# Tuning a minibinder against a Sutterellaceae thioester dehydrase

The starting design is an 87-residue minibinder that lays two helices against its target, a thioester dehydrase from Sutterellaceae. All structures and binding outcomes here are computed, not measured.

Target sequence: MSQILNPGKPELFLPQRPPMLLVSRILEFTEDDVIAEADSKILEPFRRPDGRLPETLCIEMMAQAVGAWAGYWRQQDKSDKPEDEKDAPIGYLLSARNLKIEVPVIPEGKTFRITMHREVYEGPIGSFAGEMKDGDTLIATGRVSVYQPSNKEYRELFGGKAA

Starting binder: MDYRIKILNLYEAFNELTQQIQSGGMWEVLPEDEQKEFIRLYIEIQRLLLKFMRAIDNGGEEEEIERVREKAKKAIEKMRRFVEKRR

Here is the predicted structure of the unmutated complex.
Amino acid sequence: MSQILNPGKPELFLPQRPPMLLVSRILEFTEDDVIAEADSKILEPFRRPDGRLPETLCIEMMAQAVGAWAGYWRQQDKSDKPEDEKDAPIGYLLSARNLKIEVPVIPEGKTFRITMHREVYEGPIGSFAGEMKDGDTLIATGRVSVYQPSNKEYRELFGGKAA
Amino acid sequence: MDYRIKILNLYEAFNELTQQIQSGGMWEVLPEDEQKEFIRLYIEIQRLLLKFMRAIDNGGEEEEIERVREKAKKAIEKMRRFVEKRR
């Protein structure tokens, strides 16, 4: 089982950019896992006047970690599409279940670790369970299902649209 | 009705608009009040798309699913106008 440490900046695997890029670093990819980090300062543009952060940000951070994982592994398969074709979209959130925010306020001045594990792949849908932690402190847990098609799968679903 | 295709089309439009606002240095030159307005639209659209997904997953009534879909479409169109006015 390959362990890919420090595979590169998240921008190599994701289309999002600041301020919508909610992953600061990728620490590790494996066949079924991703470990990423997010500095809490990247969340400040989203902070409400009352000091709270929208709960959907935790879901999006998890989805972006999974999207980076999916983007990396799709890049390793050069036979998946013709050279002149654009990559299909990846990492679209299809479901978010059992999200639990374990703290009353998401803290400032921290680096959060995001760990996602793929439990099921029923193509083109990957189902992941994960957590976000500040050191040993659990911040959030949840499960997400994301759309992560191969380029071939995407063409089969949407190819008739272009005709 | 294949709501899977409809939700993917909405996500694609949403992602394209967010990529446009983030590219070419555009975000950095927006006034702070406009940055905050875009962020409010962004979060609203995320919430509506999640609501749409959940309505589909829970087997909701077709009228309820379509109502939520229309709200998401309108929010995305508002973001489109925001981005296009500033290009």
């Amino acid at each position: 089982m390959s362990q890919i440490l420090n595979p590169g900046k998240p921008e190599l695997f994701l289309p999002q950019r600041p301020p919508m890029l909610l992953v600061s670093r990728i620490l590790e990819f494996t066949e079924d896992d991703v470990i990423a980090e997010a500095d809490s300062k990247i969340l400040e543009p989203f902070r409400r006047p009352d000091g709270r952060l929208p709960e959907t940000l935790c879901i999006e951070m998890m989805a972006q970690a999974v999207g980076a994982w999916a983007g990396y592994w799709r890049q390793q398969d050069k036979s998946d599409k013709p050279e002149d074709e654009k990559d299909a979209p990846i990492g679209y959130l299809l479901s978010a279940r059992n999200l639990k925010i374990e703290v009353p306020v998401i803290p400032e001045g921290k680096t959060f670790r995001i760990t996602m594990h793929r439990e099921v792949y029923e193509g083109p849908i990957g189902s992941f369970a994960g957590e976000m932690k500040d050191g040993d402190t659990l911040i959030a847990t949840g499960r997400v299902s994301v759309y992560q098609p191969s380029n071939k799968e995407y063409r089969e679903l949407f190819g008739g649209k272009a005709a | 009705m294949d709501y899977r295709i409809k939700i993917l089309n909405l996500y694609e439009a949403f992602n394209e608009l967010t990529q446009q606002i983030q590219s070419g240095g555009m975000w950095e030159v927006l006034p702070e009040d406009e940055q905050k307005e875009f962020i409010r639209l962004y979060i609203e659209i995320q919430r509506l798309l999640l609501k749409f997904m959940r309505a589909i997953d829970n087997g909701g009534e077709e009228e309820e699913i379509e109502r939520v879909r229309e709200k998401a479409k309108k929010a995305i169109e508002k973001m489109r106008r925001f981005v296009e006015k500033r290009r």

Binder helix 1 runs past the target's Tyr92, Leu93 and Phe158 toward the loop carrying Pro19 and Met20. Helix 2 covers the target's Phe46, hydrogen-bonds to Thr56 and reaches Arg97 with a salt bridge. Each variant is built on, and compared with, the baseline: the best design so far.

## The Pro15 loop and the Phe46 patch

When p.Gln19Met is applied to helix 1, predicted binding weakens. The binder's Gln19 only grazes target Pro15, yet the methionine variant cannot be placed confidently on the target. So small a contact does not explain the loss. The baseline stays.

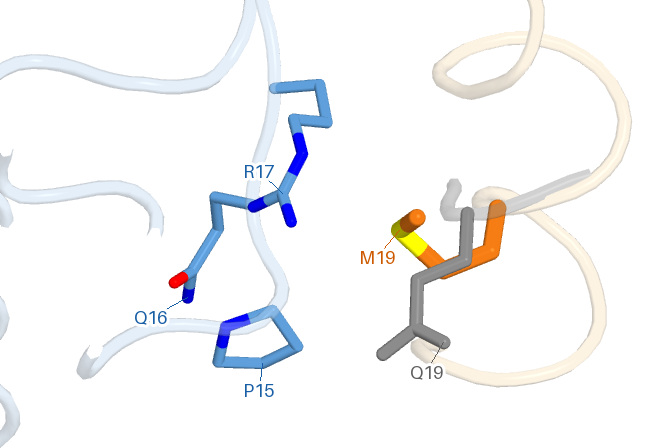
Close-up of p.Gln19Met, overlaid on the baseline pose near target Pro15, Gln16 and Arg17, with the old side chain gray, the new one orange and target residues blue. These views use one predicted model apiece and draw its polar contacts as dashes; the description keeps to bonds found in a majority of the models.

For p.Ile39Leu, in helix 2, the predicted result is far better than the baseline. Isoleucine packs against target Pro45 and Phe46; leucine keeps both and adds Pro19. Branching one carbon farther from the backbone probably lets it span this nonpolar patch better. Elsewhere, binder Glu12 gains a hydrogen bond to target Tyr92, while binder Tyr11 loses one to the Leu93 backbone. Leu39 is carried forward.

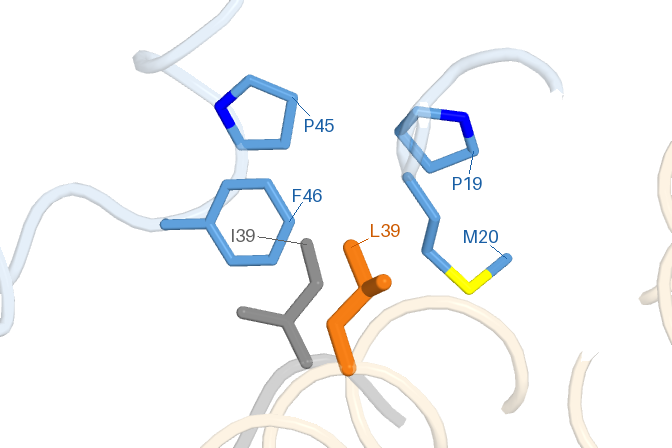
Close-up of p.Ile39Leu with target Pro19, Met20, Pro45 and Phe46.

## Polar contacts along helix 2

Set against the baseline, p.Gln46Tyr is predicted to bind far less well. The binder's Gln46 hydrogen-bonds to target Thr56, and with tyrosine no reliable pose emerges. A bulky, rigid ring may be unable to reproduce the flexible amide's bond in the space available. Gln46 stays.

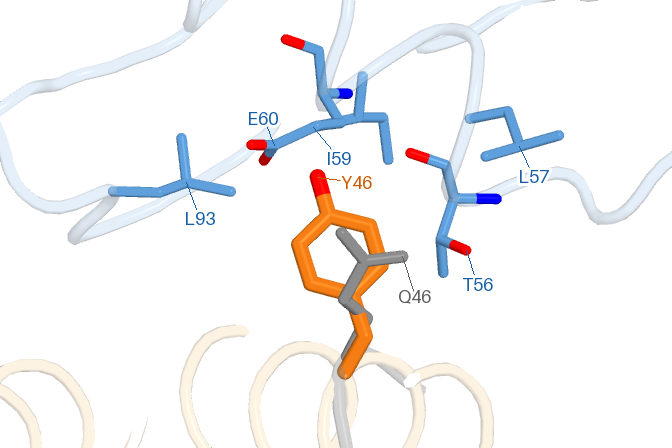
Close-up of p.Gln46Tyr, overlaid on the baseline pose, with target Thr56, Leu57, Ile59, Glu60 and Leu93.

The computed verdict on p.Asp57Leu is greatly reduced binding. The binder's Asp57 forms a salt bridge with target Arg97, and the leucine variant has no dependable placement. Leucine offers the arginine neither charge nor hydrogen bonds, a plausible cause of the loss. Asp57 is retained.

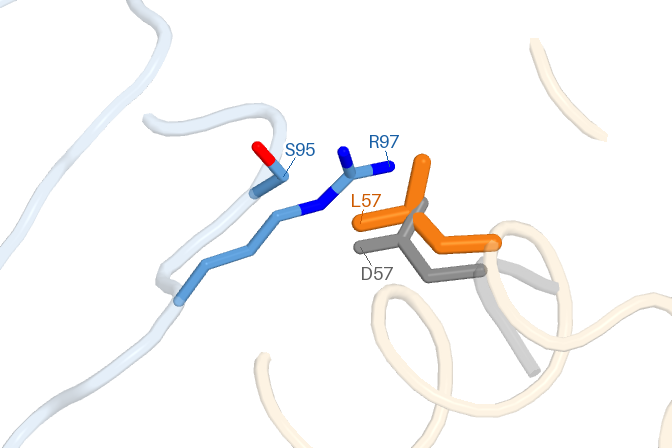
Close-up of p.Asp57Leu, overlaid on the baseline pose, with target Ser95 and Arg97.

## The Tyr92 strand and the nonpolar surface nearby

The p.Tyr11Gln variant is expected to leave the binder much better able to bind. Tyrosine, on helix 1, rests against target Tyr92 and Leu93. Glutamine still packs on Tyr92 and restores the hydrogen bond to the Leu93 backbone. An amide suits an exposed strand edge, which may outweigh the packing lost between binder Leu8 and target Phe158, and between binder Thr18 and target Met20. Gln11 joins Leu39 in the baseline.

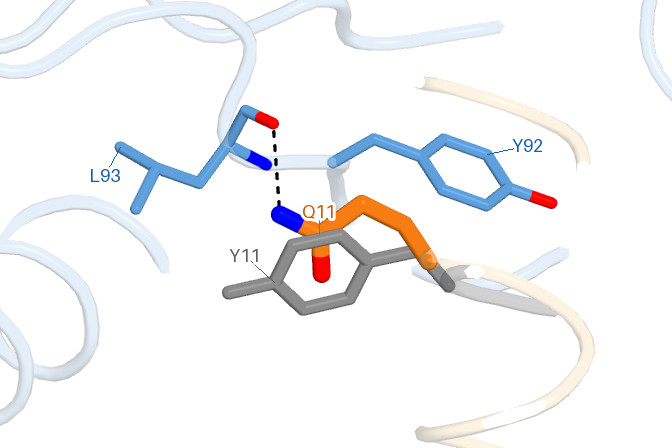
Close-up of p.Tyr11Gln with target Tyr92 and Leu93.

In short, the prediction for p.Met53Trp is far worse. Methionine, on helix 2, lies along target Leu93, Leu94 and Ser95. Tryptophan keeps the Leu94 packing and hydrogen-bonds to the Leu93 backbone, but the surrounding contacts shift. Binder Leu50 gains packing, while binder Gln46 loses its bond to target Thr56 and binder Leu39 trades Pro19 for Met20. The large ring probably unsettles the helix by more than its new bond repays. Met53 stays.

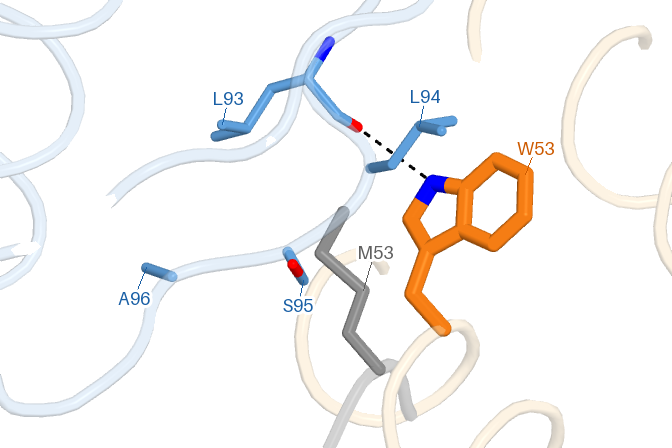
Close-up of p.Met53Trp with target Leu93, Leu94, Ser95 and Ala96.

When p.Tyr42Ala and p.Asp57Glu are applied together, binding should weaken sharply. The binder docks differently: position 42 leaves target Met20 and Phe46 and merely brushes Leu94. Position 57, only loosely touching Ser95 and Arg97 in this baseline, now lies against Arg17. Losing the aromatic ring could remove an anchor, but the two effects cannot be separated. Neither replacement is kept.

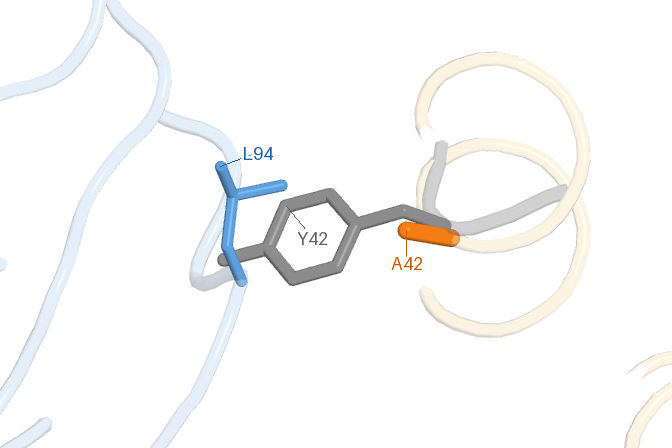
Close-up of p.Tyr42Ala with target Leu94, the baseline binder overlaid on the variant's pose.

For p.Asn15Ile with p.Gln19Asn, both in helix 1, the predicted result is far worse than the baseline. Isoleucine turns a glancing contact with target Tyr92 into real packing, and asparagine skims Pro15 much as glutamine does. These contacts do not account for the drop, and neither replacement can be singled out. Both are dropped.

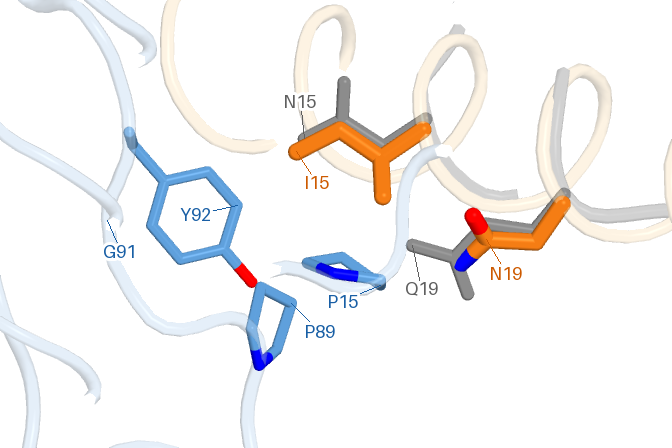
Close-up of p.Asn15Ile and p.Gln19Asn with target Pro15, Pro89, Gly91 and Tyr92.

Set against the baseline, p.Leu39Asp is computed to be far inferior in binding. Leucine covers target Pro19, Pro45 and Phe46, whereas aspartate yields no trustworthy pose. Burying a short, charged side chain among nonpolar rings is probably costly, consistent with this site accepting isoleucine and preferring leucine. Leu39 remains.

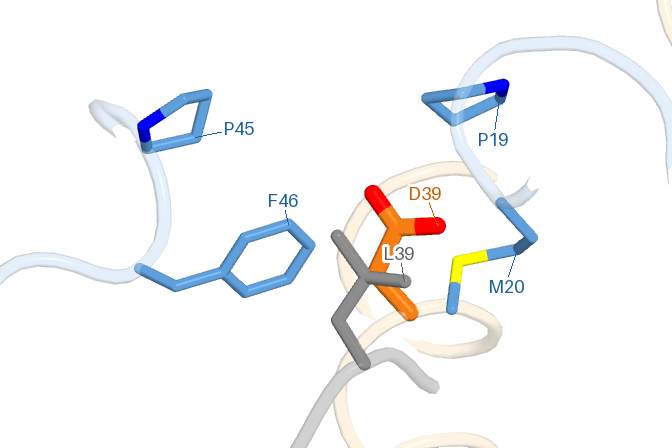
Close-up of p.Leu39Asp with target Pro19, Met20, Pro45 and Phe46.

## Helix 1 and the interface rim

The computed verdict on p.Arg4Lys is essentially unchanged binding. The binder's arginine just reaches target Leu94 and Ile125, and lysine makes no lasting contact. The charge is preserved and there seems little to lose. Arg4 stays.

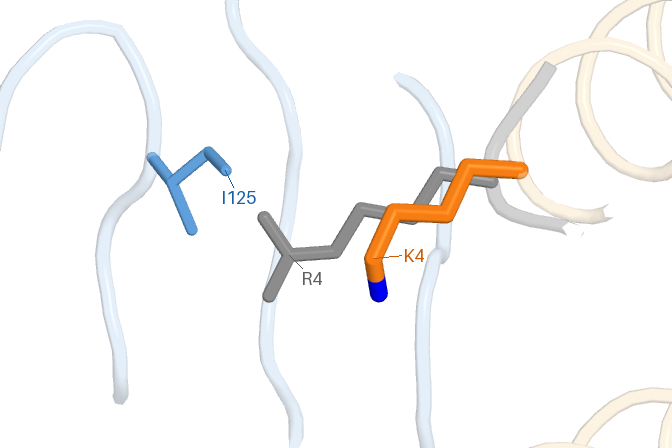
Close-up of p.Arg4Lys with target Ile125.

The p.Leu8Ile variant is expected to leave the binder about as able to bind. Isoleucine keeps leucine's contacts with target Tyr92, Leu94 and Tyr147 and adds Leu157 and Phe158, while binder Leu50 picks up Ile59. Either side chain appears to fill this hydrophobic site adequately, so touching more residues need not help. Leu8 is retained.

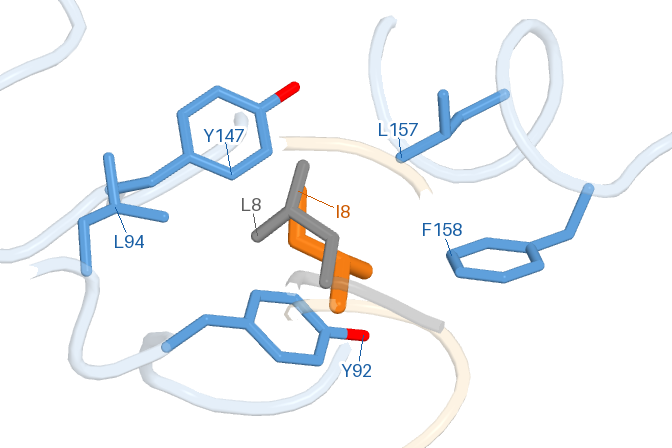
Close-up of p.Leu8Ile with target Tyr92, Leu94, Tyr147, Leu157 and Phe158.

In a word, the prediction for p.Gln19Arg is neutral. Arginine gives up glutamine's faint contact with target Pro15 and finds no steady partner. Binder Thr18 and Trp27 gain packing on target Met20, without clear benefit. The baseline is unchanged.

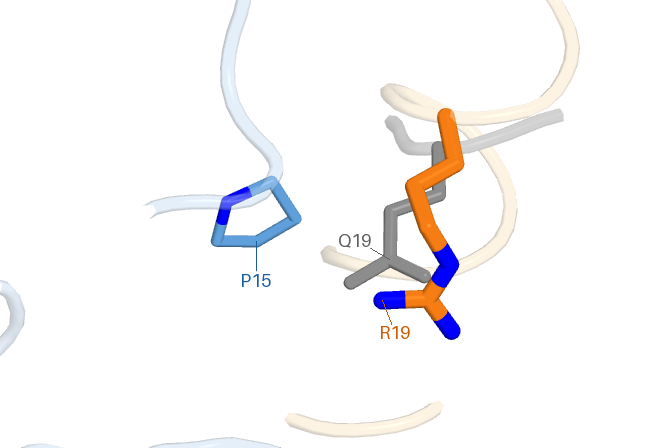
Close-up of p.Gln19Arg with target Pro15.

When p.Glu12His and p.Met53Ile are applied together, predicted binding stays about level. Histidine keeps glutamate's hydrogen bond to target Tyr92 and its packing on Tyr154 and Phe158, but trades the bond to Tyr154 for packing on Tyr92. Isoleucine holds target Leu93 and Ser95 but loses Leu94, and binder Thr18 gains target Met20. The effects may be small or may cancel. The pair is not adopted.

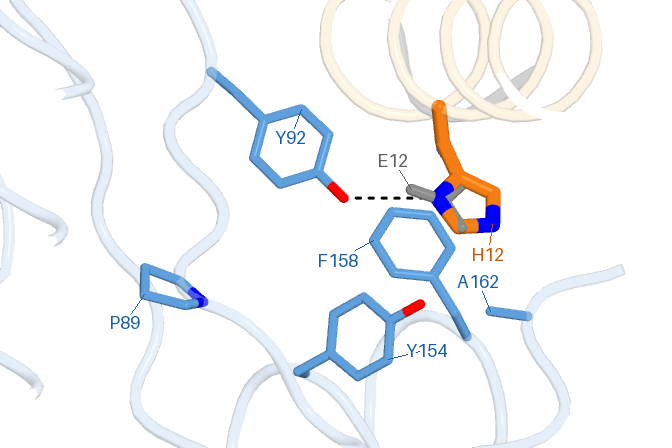
Close-up of p.Glu12His with target Pro89, Tyr92, Tyr154, Phe158 and Ala162.

For p.Gln19Ser, the predicted result is roughly equivalent to the baseline. Serine loses the light touch on target Pro15, while binder Trp27 gains packing on target Met20. Since long and short polar side chains both serve, position 19 seems to contribute little directly, and the loss with methionine remains unexplained. Gln19 stays.

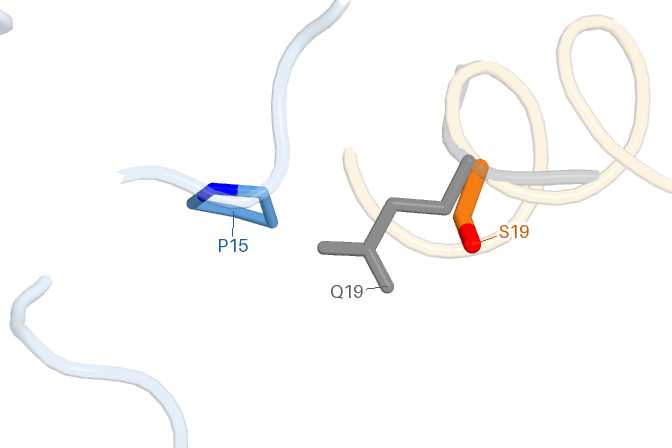
Close-up of p.Gln19Ser with target Pro15.

Set against the baseline, p.Asn9Tyr is practically indistinguishable in predicted binding. Asparagine hardly meets target Phe158, whereas tyrosine packs on Phe158 and Lys161 and hydrogen-bonds to the Leu157 backbone. These contacts lie near the end of the target chain, where exposure to solvent may limit their value. Asn9 is kept.

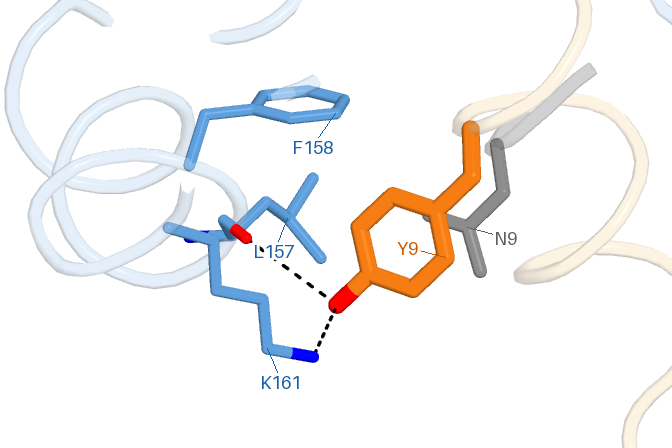
Close-up of p.Asn9Tyr with target Leu157, Phe158 and Lys161.

The computed verdict on p.Glu12His with p.Arg54Gln is improved binding. Histidine again bonds to target Tyr92 and nestles among Tyr92, Tyr154 and Phe158, a reasonable setting for its ring. On helix 2, glutamine loses arginine's marginal contact with target Glu55 and still only brushes Ala96 and Leu99. Binder Thr18 and Leu50 gain packing on target Met20 and Ile59, respectively. Neither replacement is tested alone, so the credit belongs to the pair, and both enter the baseline.

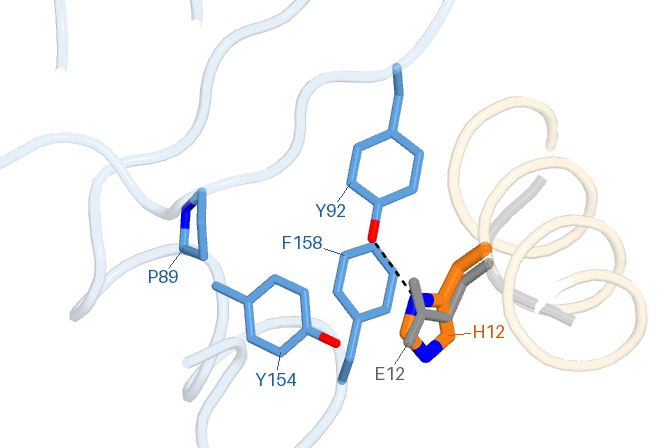
Close-up of p.Glu12His with target Pro89, Tyr92, Tyr154 and Phe158.

## The whole interface

The best design carries p.Tyr11Gln, p.Glu12His, p.Ile39Leu and p.Arg54Gln. It is predicted to bind far better than the starting design, with a confidently modelled interface.

Final binder: MDYRIKILNLQHAFNELTQQIQSGGMWEVLPEDEQKEFLRLYIEIQRLLLKFMQAIDNGGEEEEIERVREKAKKAIEKMRRFVEKRR

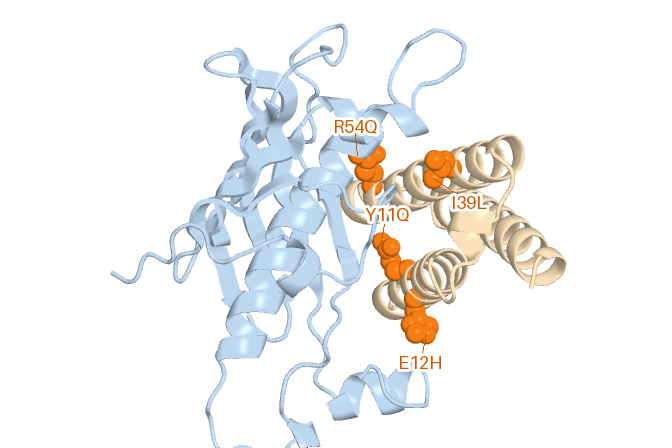
The final complex, with the target pale blue, the binder pale orange and side chains that differ from the start as orange spheres.

The predictions favor nonpolar cover for the target's Pro19, Met20, Pro45 and Phe46, supplied by binder Leu39 and flanked by Tyr42 and Ile43. Along the target's Tyr92 strand, they favor leucine or isoleucine at binder position 8, a moderately sized hydrophobic residue at 53, and glutamine at 11 to bond with the Leu93 backbone. Binder Gln46 pairs with target Thr56 and Glu60, and binder Asp57 supplies a negative charge for Arg97. The binder's His12 and Gln54 are favored as a pair.

The predictions argue against aspartate at binder position 39, large rings at 46 or 53, leucine at 57 and methionine at 19. The paired replacements at 42 and 57, and at 15 and 19, are also disfavored. Extra contacts at the rim bring no clear predicted gain by themselves.